# Designing a minibinder around an arginine of YigI

An arginine stands out from a strand of the target, the medium/long-chain acyl-CoA thioesterase YigI from an Acidobacteriota bacterium. Nearby lie a patch of valines and a loop bearing another arginine.

Target sequence: MSLSPADLLKVMEERVPFNRLLGIKGESAEPGRAVLVLPVRPDFVGDFRRPALHGGVLSSVIDTAGGMAAWSALAPGETVSTVDLRVDYLEPAGLAGPLRAEAVLVRKGNRVCHVRIRLTQDEKLVAEGTAVYNIHRTKGGAAKVGGG

Starting minibinder, 92 residues: SRQARWRGLGMTEADFITLEDALARIAERYRRLGLPPSSEDDLEDIGLMAWIFVRRYRAMGFSDRRILRILRGYFSDDEAEVVIETFRRHRQ

A model of the two together, with the target as the first chain:
């Protein structure tokens, strides 16, 4: 019995205290794809000289979306953890509207998933991410590759 | 193809050469040991993780011996040894 991608979004929203703190919401998910929305608030401003969101807020929603895209494609009992996350910050993001992250699985391997993420605000691309997630299994999990 | 996906990650031609050499040497090592060959998915996983970790820790100034210990948390001993040996061969 496996959780649907929609069920995984609820787990992400409700069972992860940091996601509750930020207010990340799931918009949609299917195997290998997730769309998350983050309503923005003044607490997220990172530069006291102008109302631009802290880069850490952007990277947090990007990483969460990437993990959800990967997790939605996994077998029951498998989970993910971040191995590598690269974020290109393309334009400042402000308080004018919510952030929307769309993450798409590029490849699911035996040990890792490769994911791409686009972060938009008002339909403008403000950042993009490329991420690699390690696949974990319960007990005896990441056995040596090749059945080693 | 894995080369196309790796190019999308920003790997250079020199990276491709090093990684393909490492994967070929792993296959040779396994053949000599009488072990089953790695699947294409396993080889791509190994190449991607090797590129990430070796590049990262060399940039941080870690010795190859220290990097090898880290790799052994993710790869078999034979895989980790071949990866480090291959990256050393291609350093210059």
């Amino acid at each position: 019995m496996s959780l649907s991608p929609a069920d995984l979004l609820k787990v992400m929203e409700e069972r992860v205290p940091f996601n509750r703190l930020l207010g990340i919401k799931g918009e949609s998910a299917e195997p290998g794809r997730a769309v998350l929305v983050l309503p923005v608030r003044p607490d997220f401003v990172g530069d006291f000289r102008r109302p631009a969101l802290h880069g850490g807020v952007l990277s947090s929603v990007i990483d969460t979306a990437g993990g959800m895209a990967a997790w939605s494609a996994l077998a029951p009992g498998e989970t993910v953890s971040t191995v590598d996350l690269r974020v290109d910050y393309l334009e400042p993001a402000g308080l004018a509207g919510p952030l929307r992250a769309e993450a798409v699985l590029v490849r699911k391997g035996n040990r890792v998933c490769h994911v791409r993420i686009r972060l938009t605000q008002d339909e403008k691309l403000v950042a993009e991410g490329t991420a690699v997630y390690n696949i974990h299994r319960t007990k005896g999990g990441a056995a040596k590759v090749g059945g080693g | 193809s894995r080369q196309a996906r790796w190019r999308g990650l920003g790997m250079t031609e020199a990276d491709f050469i090093t990684l393909e050499d490492a994967l070929a040497r792993i296959a040779e090592r396994y053949r000599r040991l009488g072990l089953p060959p790695s699947s294409e998915d396993d080889l791509e996983d190994i190449g991607l993780m090797a590129w990430i970790f070796v590049r990262r820790y060399r940039a941080m100034g870690f010795s190859d011996r220290r990097i090898l210990r880290i790799l052994r948390g993710y790869f078999s001993d034979d895989e980790a040894e071949v990866v480090i040996e291959t990256f050393r061969r291609h350093r210059q």

That strand arginine is R107. The binder's third helix meets it with acidic side chains and also covers the target's G109–R111 loop and its valines V83, V112 and V132. All structures and binding verdicts here come from computation, with no experiment behind them.

Each variant edits the binder and is compared with the parent sequence, the best design up to that point.

## The strand surface

Q: What does L to E at position 9 do?

A: The variant is predicted to bind worse. L9, in the first helix, rests against target H114 and makes a backbone hydrogen bond to target R86. With glutamate, the binder cannot be placed reliably. That hydrogen bond needs no particular side chain, so the likelier cost is putting a charge where a nonpolar group sits.

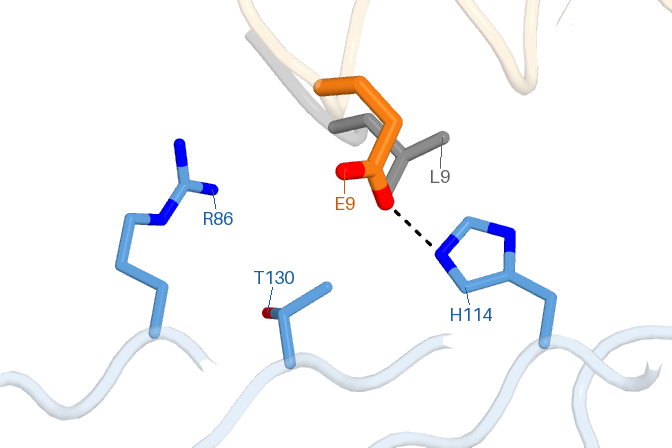
L to E at position 9, with the old side chain gray, the new one orange, and target R86, H114 and T130 blue. The close-ups each come from a single predicted structure, whose polar contacts are dashed; the text follows the consensus of the predictions, so the two can differ.

Q: How do L to I at position 48 and M to L at position 49 fare?

A: Predicted affinity rises sharply, and this variant becomes the parent sequence. Both positions lie in the third helix. I48 keeps the contact with target V132, while L49 touches target V83 and V112 where methionine touches R111 and V112. Binder Y74 also gains contact with target G146 and G147. The new shapes may fit the valine patch more closely, though neither edit can be credited alone.

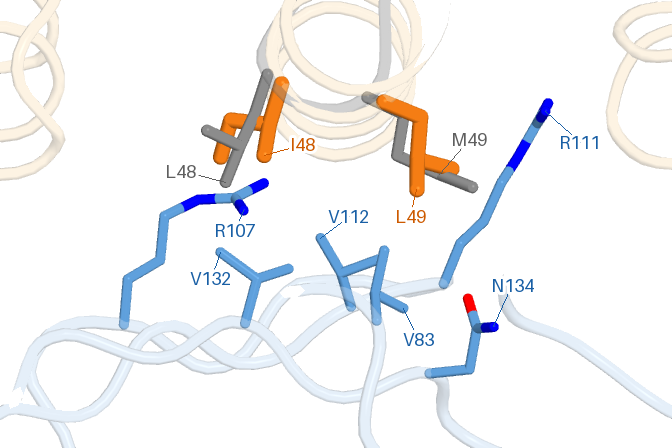
L to I at position 48 and M to L at position 49, with target V83, R111, V112 and V132.

## Around the arginines

Q: What follows from E to R at position 44 with Y to A at position 74?

A: The pair comes out far behind in the prediction, with no dependable binding arrangement. In the parent sequence, E44 forms a salt bridge with target R107, and Y74, in the fourth helix, lies against target G146 and G147. Repulsion between arginines, loss of the aromatic ring, or both could be responsible.

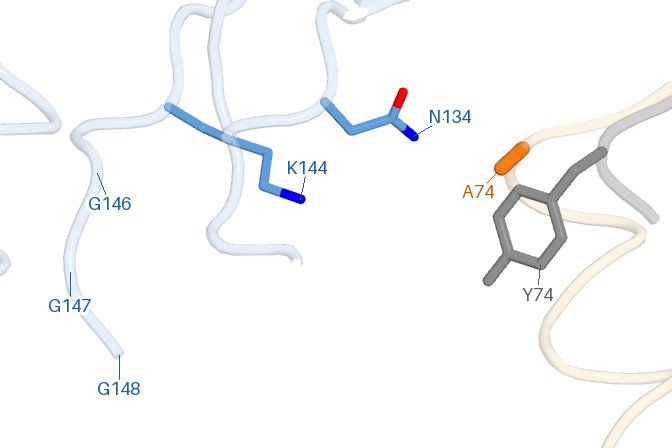
Y to A at position 74, with target N134, K144, G146, G147 and G148.

Q: What about D to Q at position 45 with E to W at position 79?

A: This is computed to be strongly unfavorable, and the binder's placement becomes uncertain. D45 pairs with target R107 and hydrogen-bonds to the backbone of target N110 and R111. E79, in the fifth helix, pairs with that same R111. Both edits remove a negative charge facing a positive surface, which plausibly explains the result.

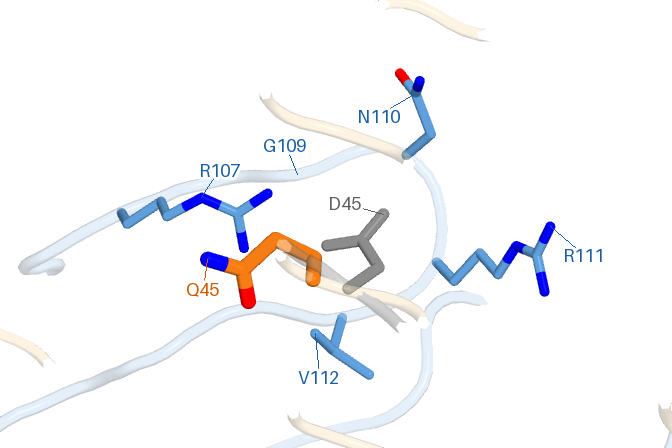
D to Q at position 45, overlaid on the parent's pose beside target R107 and G109 through V112.

Q: How does E to V at position 44 with F to L at position 53 compare?

A: It is predicted to bind better, and both edits enter the parent sequence. V44 gives up the salt bridge but still lies along target R107, while L53 only grazes target V83, against which the phenylalanine rests. Elsewhere, binder L9 reaches target V132, binder I48 reaches target V112, and binder D42 gains a salt bridge to target R111. Binder R5 loses target V106, and binder Y74 leaves the target glycines. The gain may reflect a small resettling of the whole interface.

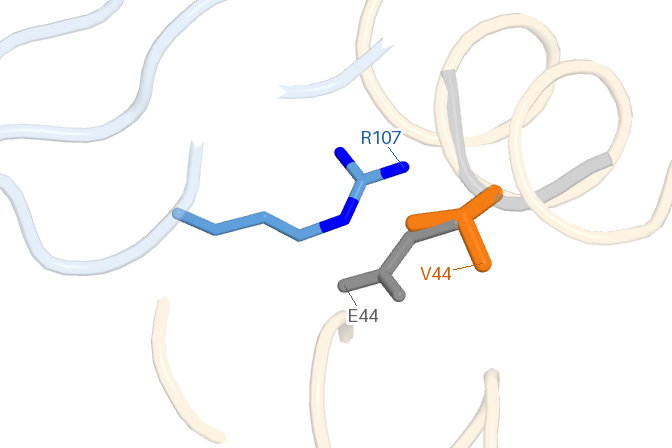
E to V at position 44, beside target R107.

## The valine patch and adjoining loop

Q: What happens with L to S at position 49 and E to I at position 79?

A: Predicted affinity falls steeply, and no trustworthy complex emerges. In the current parent sequence, L49 touches target V83, R111 and V112, and E79 pairs with target R111. Small, polar serine probably leaves the valines poorly covered, and isoleucine cannot form a salt bridge.

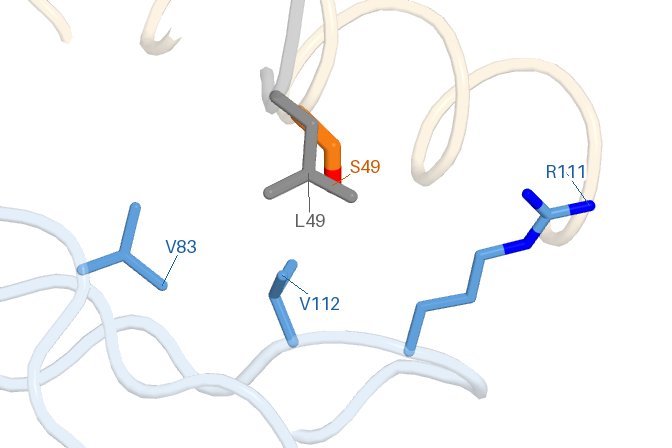
L to S at position 49, overlaid on the parent's pose with target V83, R111 and V112.

Q: What is the effect of I to V at position 48?

A: The edit is predicted to be highly damaging. I48 spans target V112 and V132, whereas V48 reaches only V132. Binder R5 also loses its packing against target R107, as does binder L9 against target V132. Valine is just one carbon smaller and similarly branched, so reach appears to matter here as well as nonpolar character.

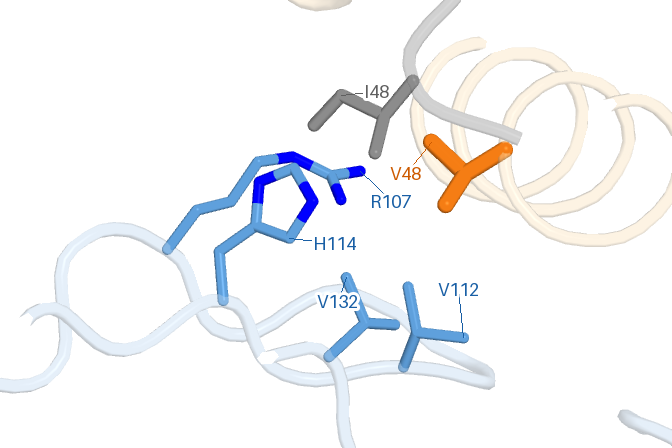
I to V at position 48, among target R107, V112, H114 and V132.

Q: How do D to F at position 45 and I to V at position 52 fare?

A: The variant is predicted to bind much worse and has no reliable placement. Phenylalanine cannot reproduce the salt bridge from D45 to target R107 or its hydrogen bonds to the target loop. I52 contacts target V83, D84 and V132, and shortening it may add to the loss.

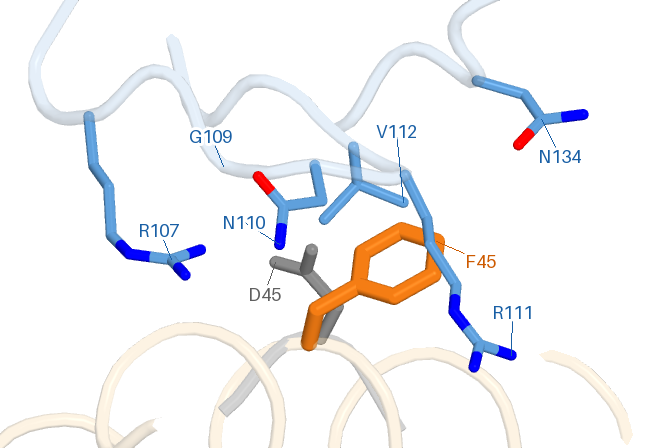
D to F at position 45, overlaid on the parent's pose near target R107, N110, R111 and V112.

Q: What comes of D to N at position 42 with D to L at position 45?

A: This pair comes out far behind in the prediction, leaving the binding geometry unresolved. D42 hydrogen-bonds to target N110 and pairs with target R111, while D45 links the same loop to target R107. Both charges disappear. Every replacement of D45 so far accompanies a large setback, which suggests an anchoring role, although each comes with a second edit.

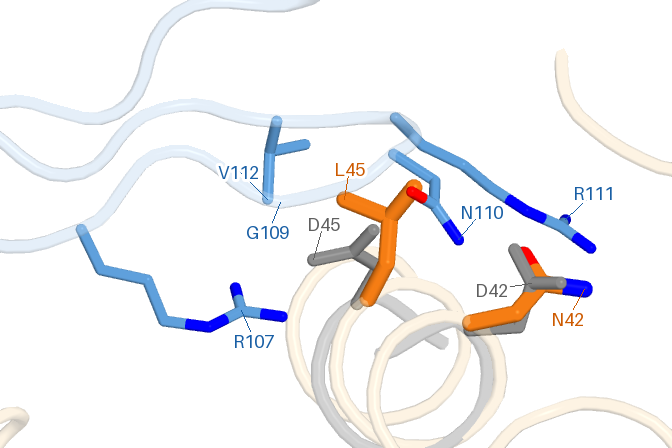
D to N at position 42 and D to L at position 45, overlaid on the parent's pose with target R107 and G109 through V112.

## The third helix and its surroundings

Q: What do D to E at position 77 and I to L at position 84 do?

A: Predicted affinity falls. Neither of these fifth-helix positions holds a consistent contact with the target, before or after. Packing is lost between binder R5 and target R107 and between binder L9 and target V132, but the contacts do not reveal how the edits cause this.

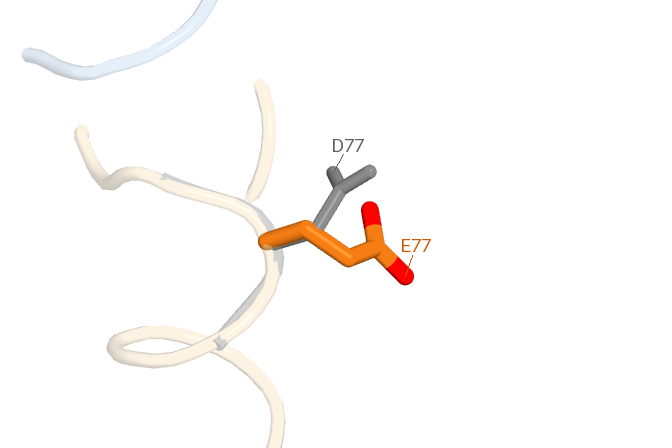
D to E at position 77, with the parent laid onto the new pose and no target residue near enough to draw.

Q: What about D to W at position 42 with F to Y at position 75?

A: The combination is computed to be very unfavorable, and no convincing complex forms. Tryptophan puts a bulky, uncharged ring where D42 engages target N110 and R111. F75, in a binder loop, only brushes target R111, so position 42 is the likelier cause, though it is not tested alone.

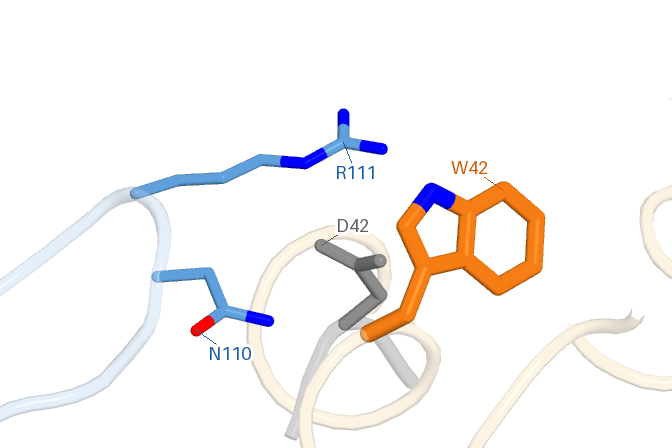
D to W at position 42, overlaid on the parent's pose beside target N110 and R111.

Q: How does L to A at position 49 with Y to N at position 74 compare?

A: It is predicted to bind far worse, and its position on the target is uncertain. Alanine is probably too short to cover target V83, R111 and V112 as L49 does. Asparagine also replaces the Y74 ring, which in this parent sequence leans on target N134.

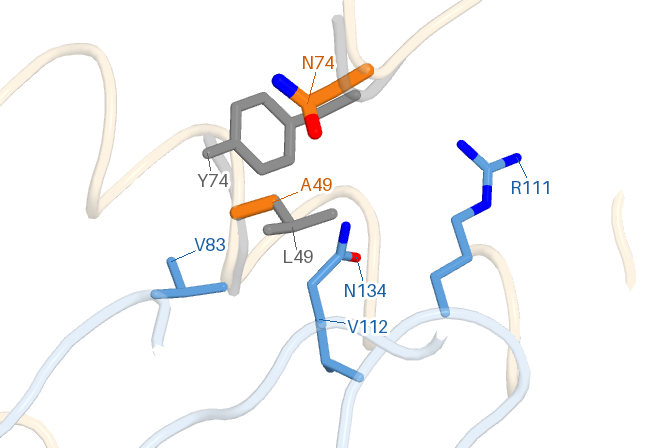
L to A at position 49 and Y to N at position 74, overlaid on the parent's pose with target V83, R111, V112 and N134.

Q: What does R to V at position 5 do?

A: The edit is predicted to be tolerated, with about the same result as the parent sequence, and is not carried forward. R5, in the first helix, touches target R107 despite their shared positive charge. V5 keeps the contact without the charge, suggesting that this repulsion costs little overall.

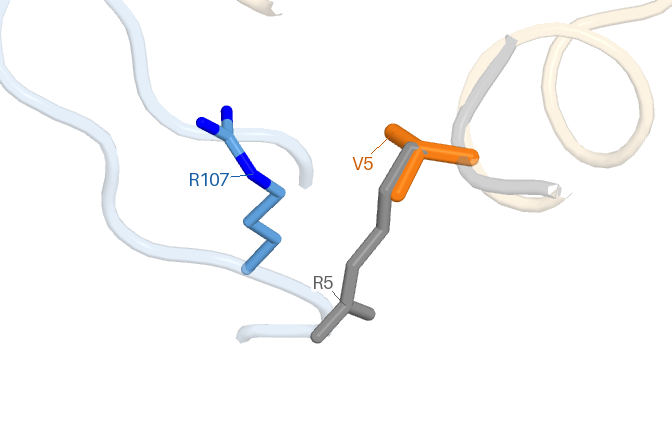
R to V at position 5 beside target R107, with the parent laid onto the new pose.

Q: What follows from V to D at position 44 with Y to N at position 74?

A: Predicted affinity falls a long way, and the binder finds no clear seat. V44 lies along target R107, and Y74 against target N134. An acid at position 44 is not ruled out in itself, since glutamate pairs with that arginine in the starting design. Aspartate's shorter reach or the missing tyrosine ring may be the problem.

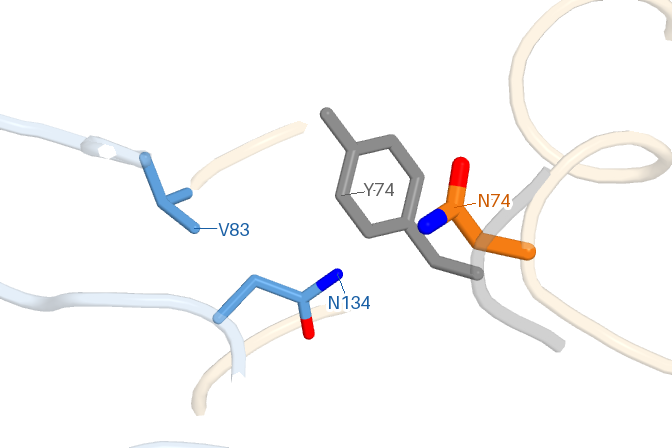
Y to N at position 74, overlaid on the parent's pose with target V83 and N134.

Q: How do D to K at position 42 and Y to F at position 74 fare?

A: Together they are predicted to be severely damaging, with no dependable placement. Lysine brings a positive charge to where D42 meets target N110 and R111. Phenylalanine keeps the ring that touches target N134 and drops only the hydroxyl, so the charge reversal is the more plausible cause.

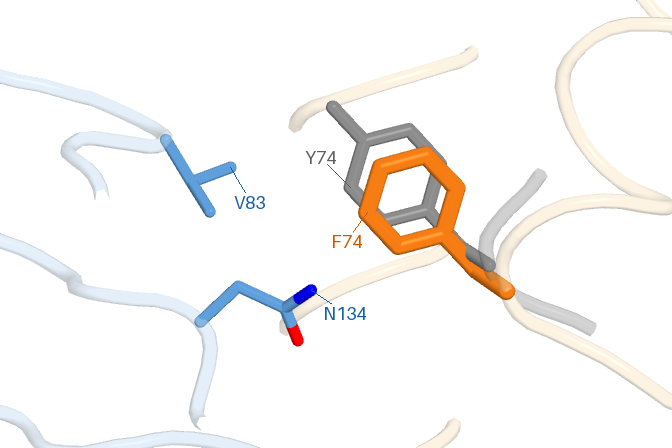
Y to F at position 74, near target V83 and N134.

## The rim of the interface

Q: What is the effect of F to L at position 75?

A: The variant comes out about level in the prediction, and the parent sequence stays. Either side chain makes only glancing contact with target R111, so the ring seems dispensable. Binder L9 loses its contact with target V132 at no evident cost.

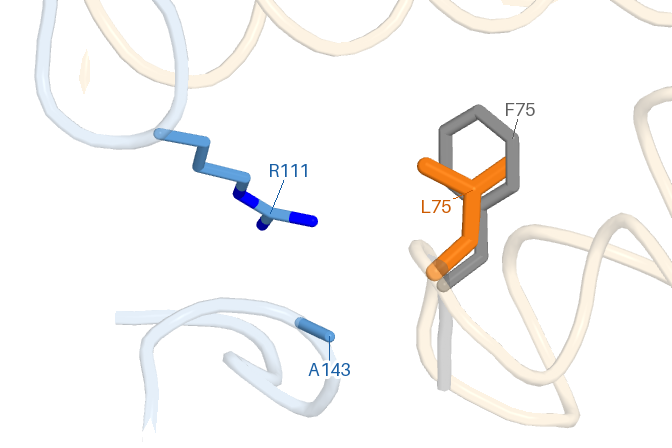
F to L at position 75 near target R111 and A143, with the parent laid onto the new pose.

Q: What happens with V to W at position 44 and E to D at position 79?

A: The variant is predicted to bind much worse, and the modelled complex is unreliable. Tryptophan may be too large for the place V44 occupies against target R107. Aspartate retains the charge of E79 but may fall short of its partner, target R111.

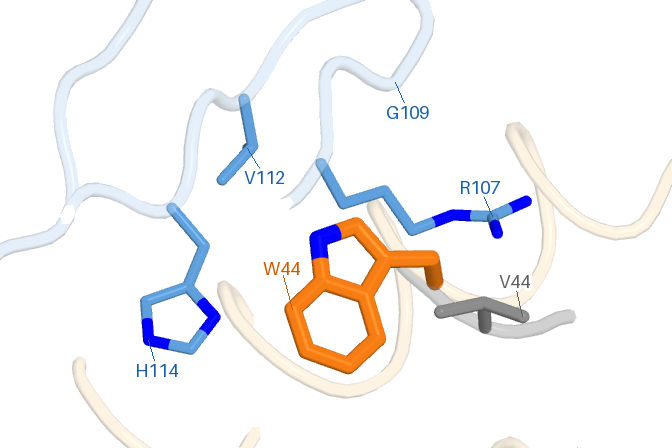
V to W at position 44, with target R107, G109, V112 and H114.

Q: What about L to Y at position 9 with V to W at position 44?

A: This is computed to be strongly unfavorable. Y9 keeps the backbone hydrogen bond to target R86 and lies against target R86, T130 and V132, but leaves target H114. W44 loses target R107 and finds no lasting partner. Binder I48 comes away from target V112 and V132, and binder S39 loses its hydrogen bond to target N110. The larger rings may be lifting the third helix from the surface.

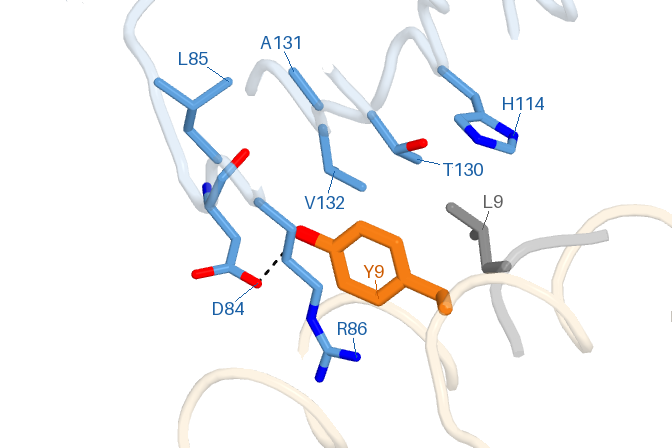
L to Y at position 9, with target R86, H114, T130 and V132.

Q: What does S to D at position 39 do?

A: The edit is predicted to be advantageous and joins the parent sequence. Position 39, in the loop before the third helix, hydrogen-bonds to target N110 as either serine or aspartate. A charged acceptor may strengthen that bond, and extra negative charge probably suits the nearby target arginines.

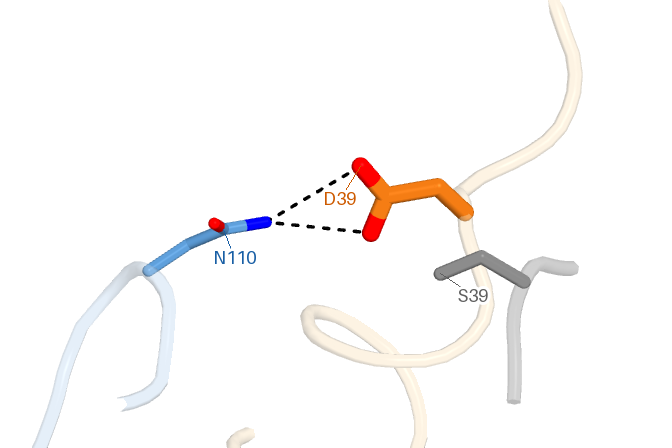
S to D at position 39, beside target N110.

## The whole interface

The best design carries D39, V44, I48, L49 and L53, and comes out far ahead of the start in the prediction, with a confidently modelled interface.

Its sequence: SRQARWRGLGMTEADFITLEDALARIAERYRRLGLPPSDEDDLVDIGILAWILVRRYRAMGFSDRRILRILRGYFSDDEAEVVIETFRRHRQ

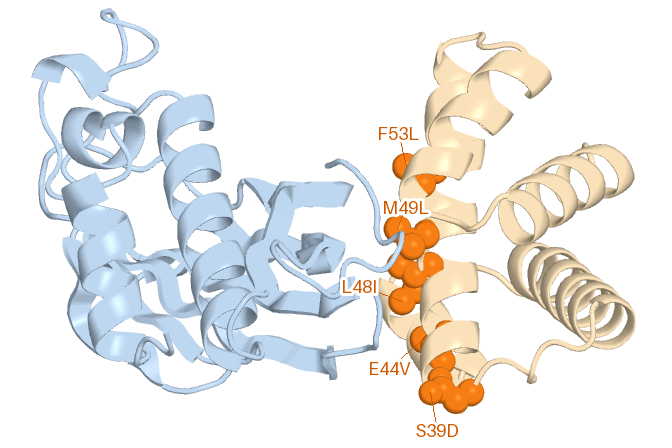
The final complex, with the target pale blue, the binder pale orange, and side chains that differ from the start as orange spheres.

The predictions favor acidic side chains facing target R107, N110 and R111, supplied by binder D39, D41, D42, D45 and E79. Only D39 is supported by an edit made alone. Over target V83, V112 and V132, they favor branched nonpolar side chains with enough reach: binder I48, where the evidence is most direct, along with L49 and I52.

Around these, the favored binder has compact V44 against target R107, L9 against target H114, and Y74 against target N134. Binder R56 pairs with target D84, though no variant tests it. Binder positions 5 and 75 appear more forgiving.

The predictions argue against removing or reversing the charges at binder positions 42, 45 and 79, shrinking the side chains over the valine patch, placing an acid at position 9, or putting a bulky ring at position 44.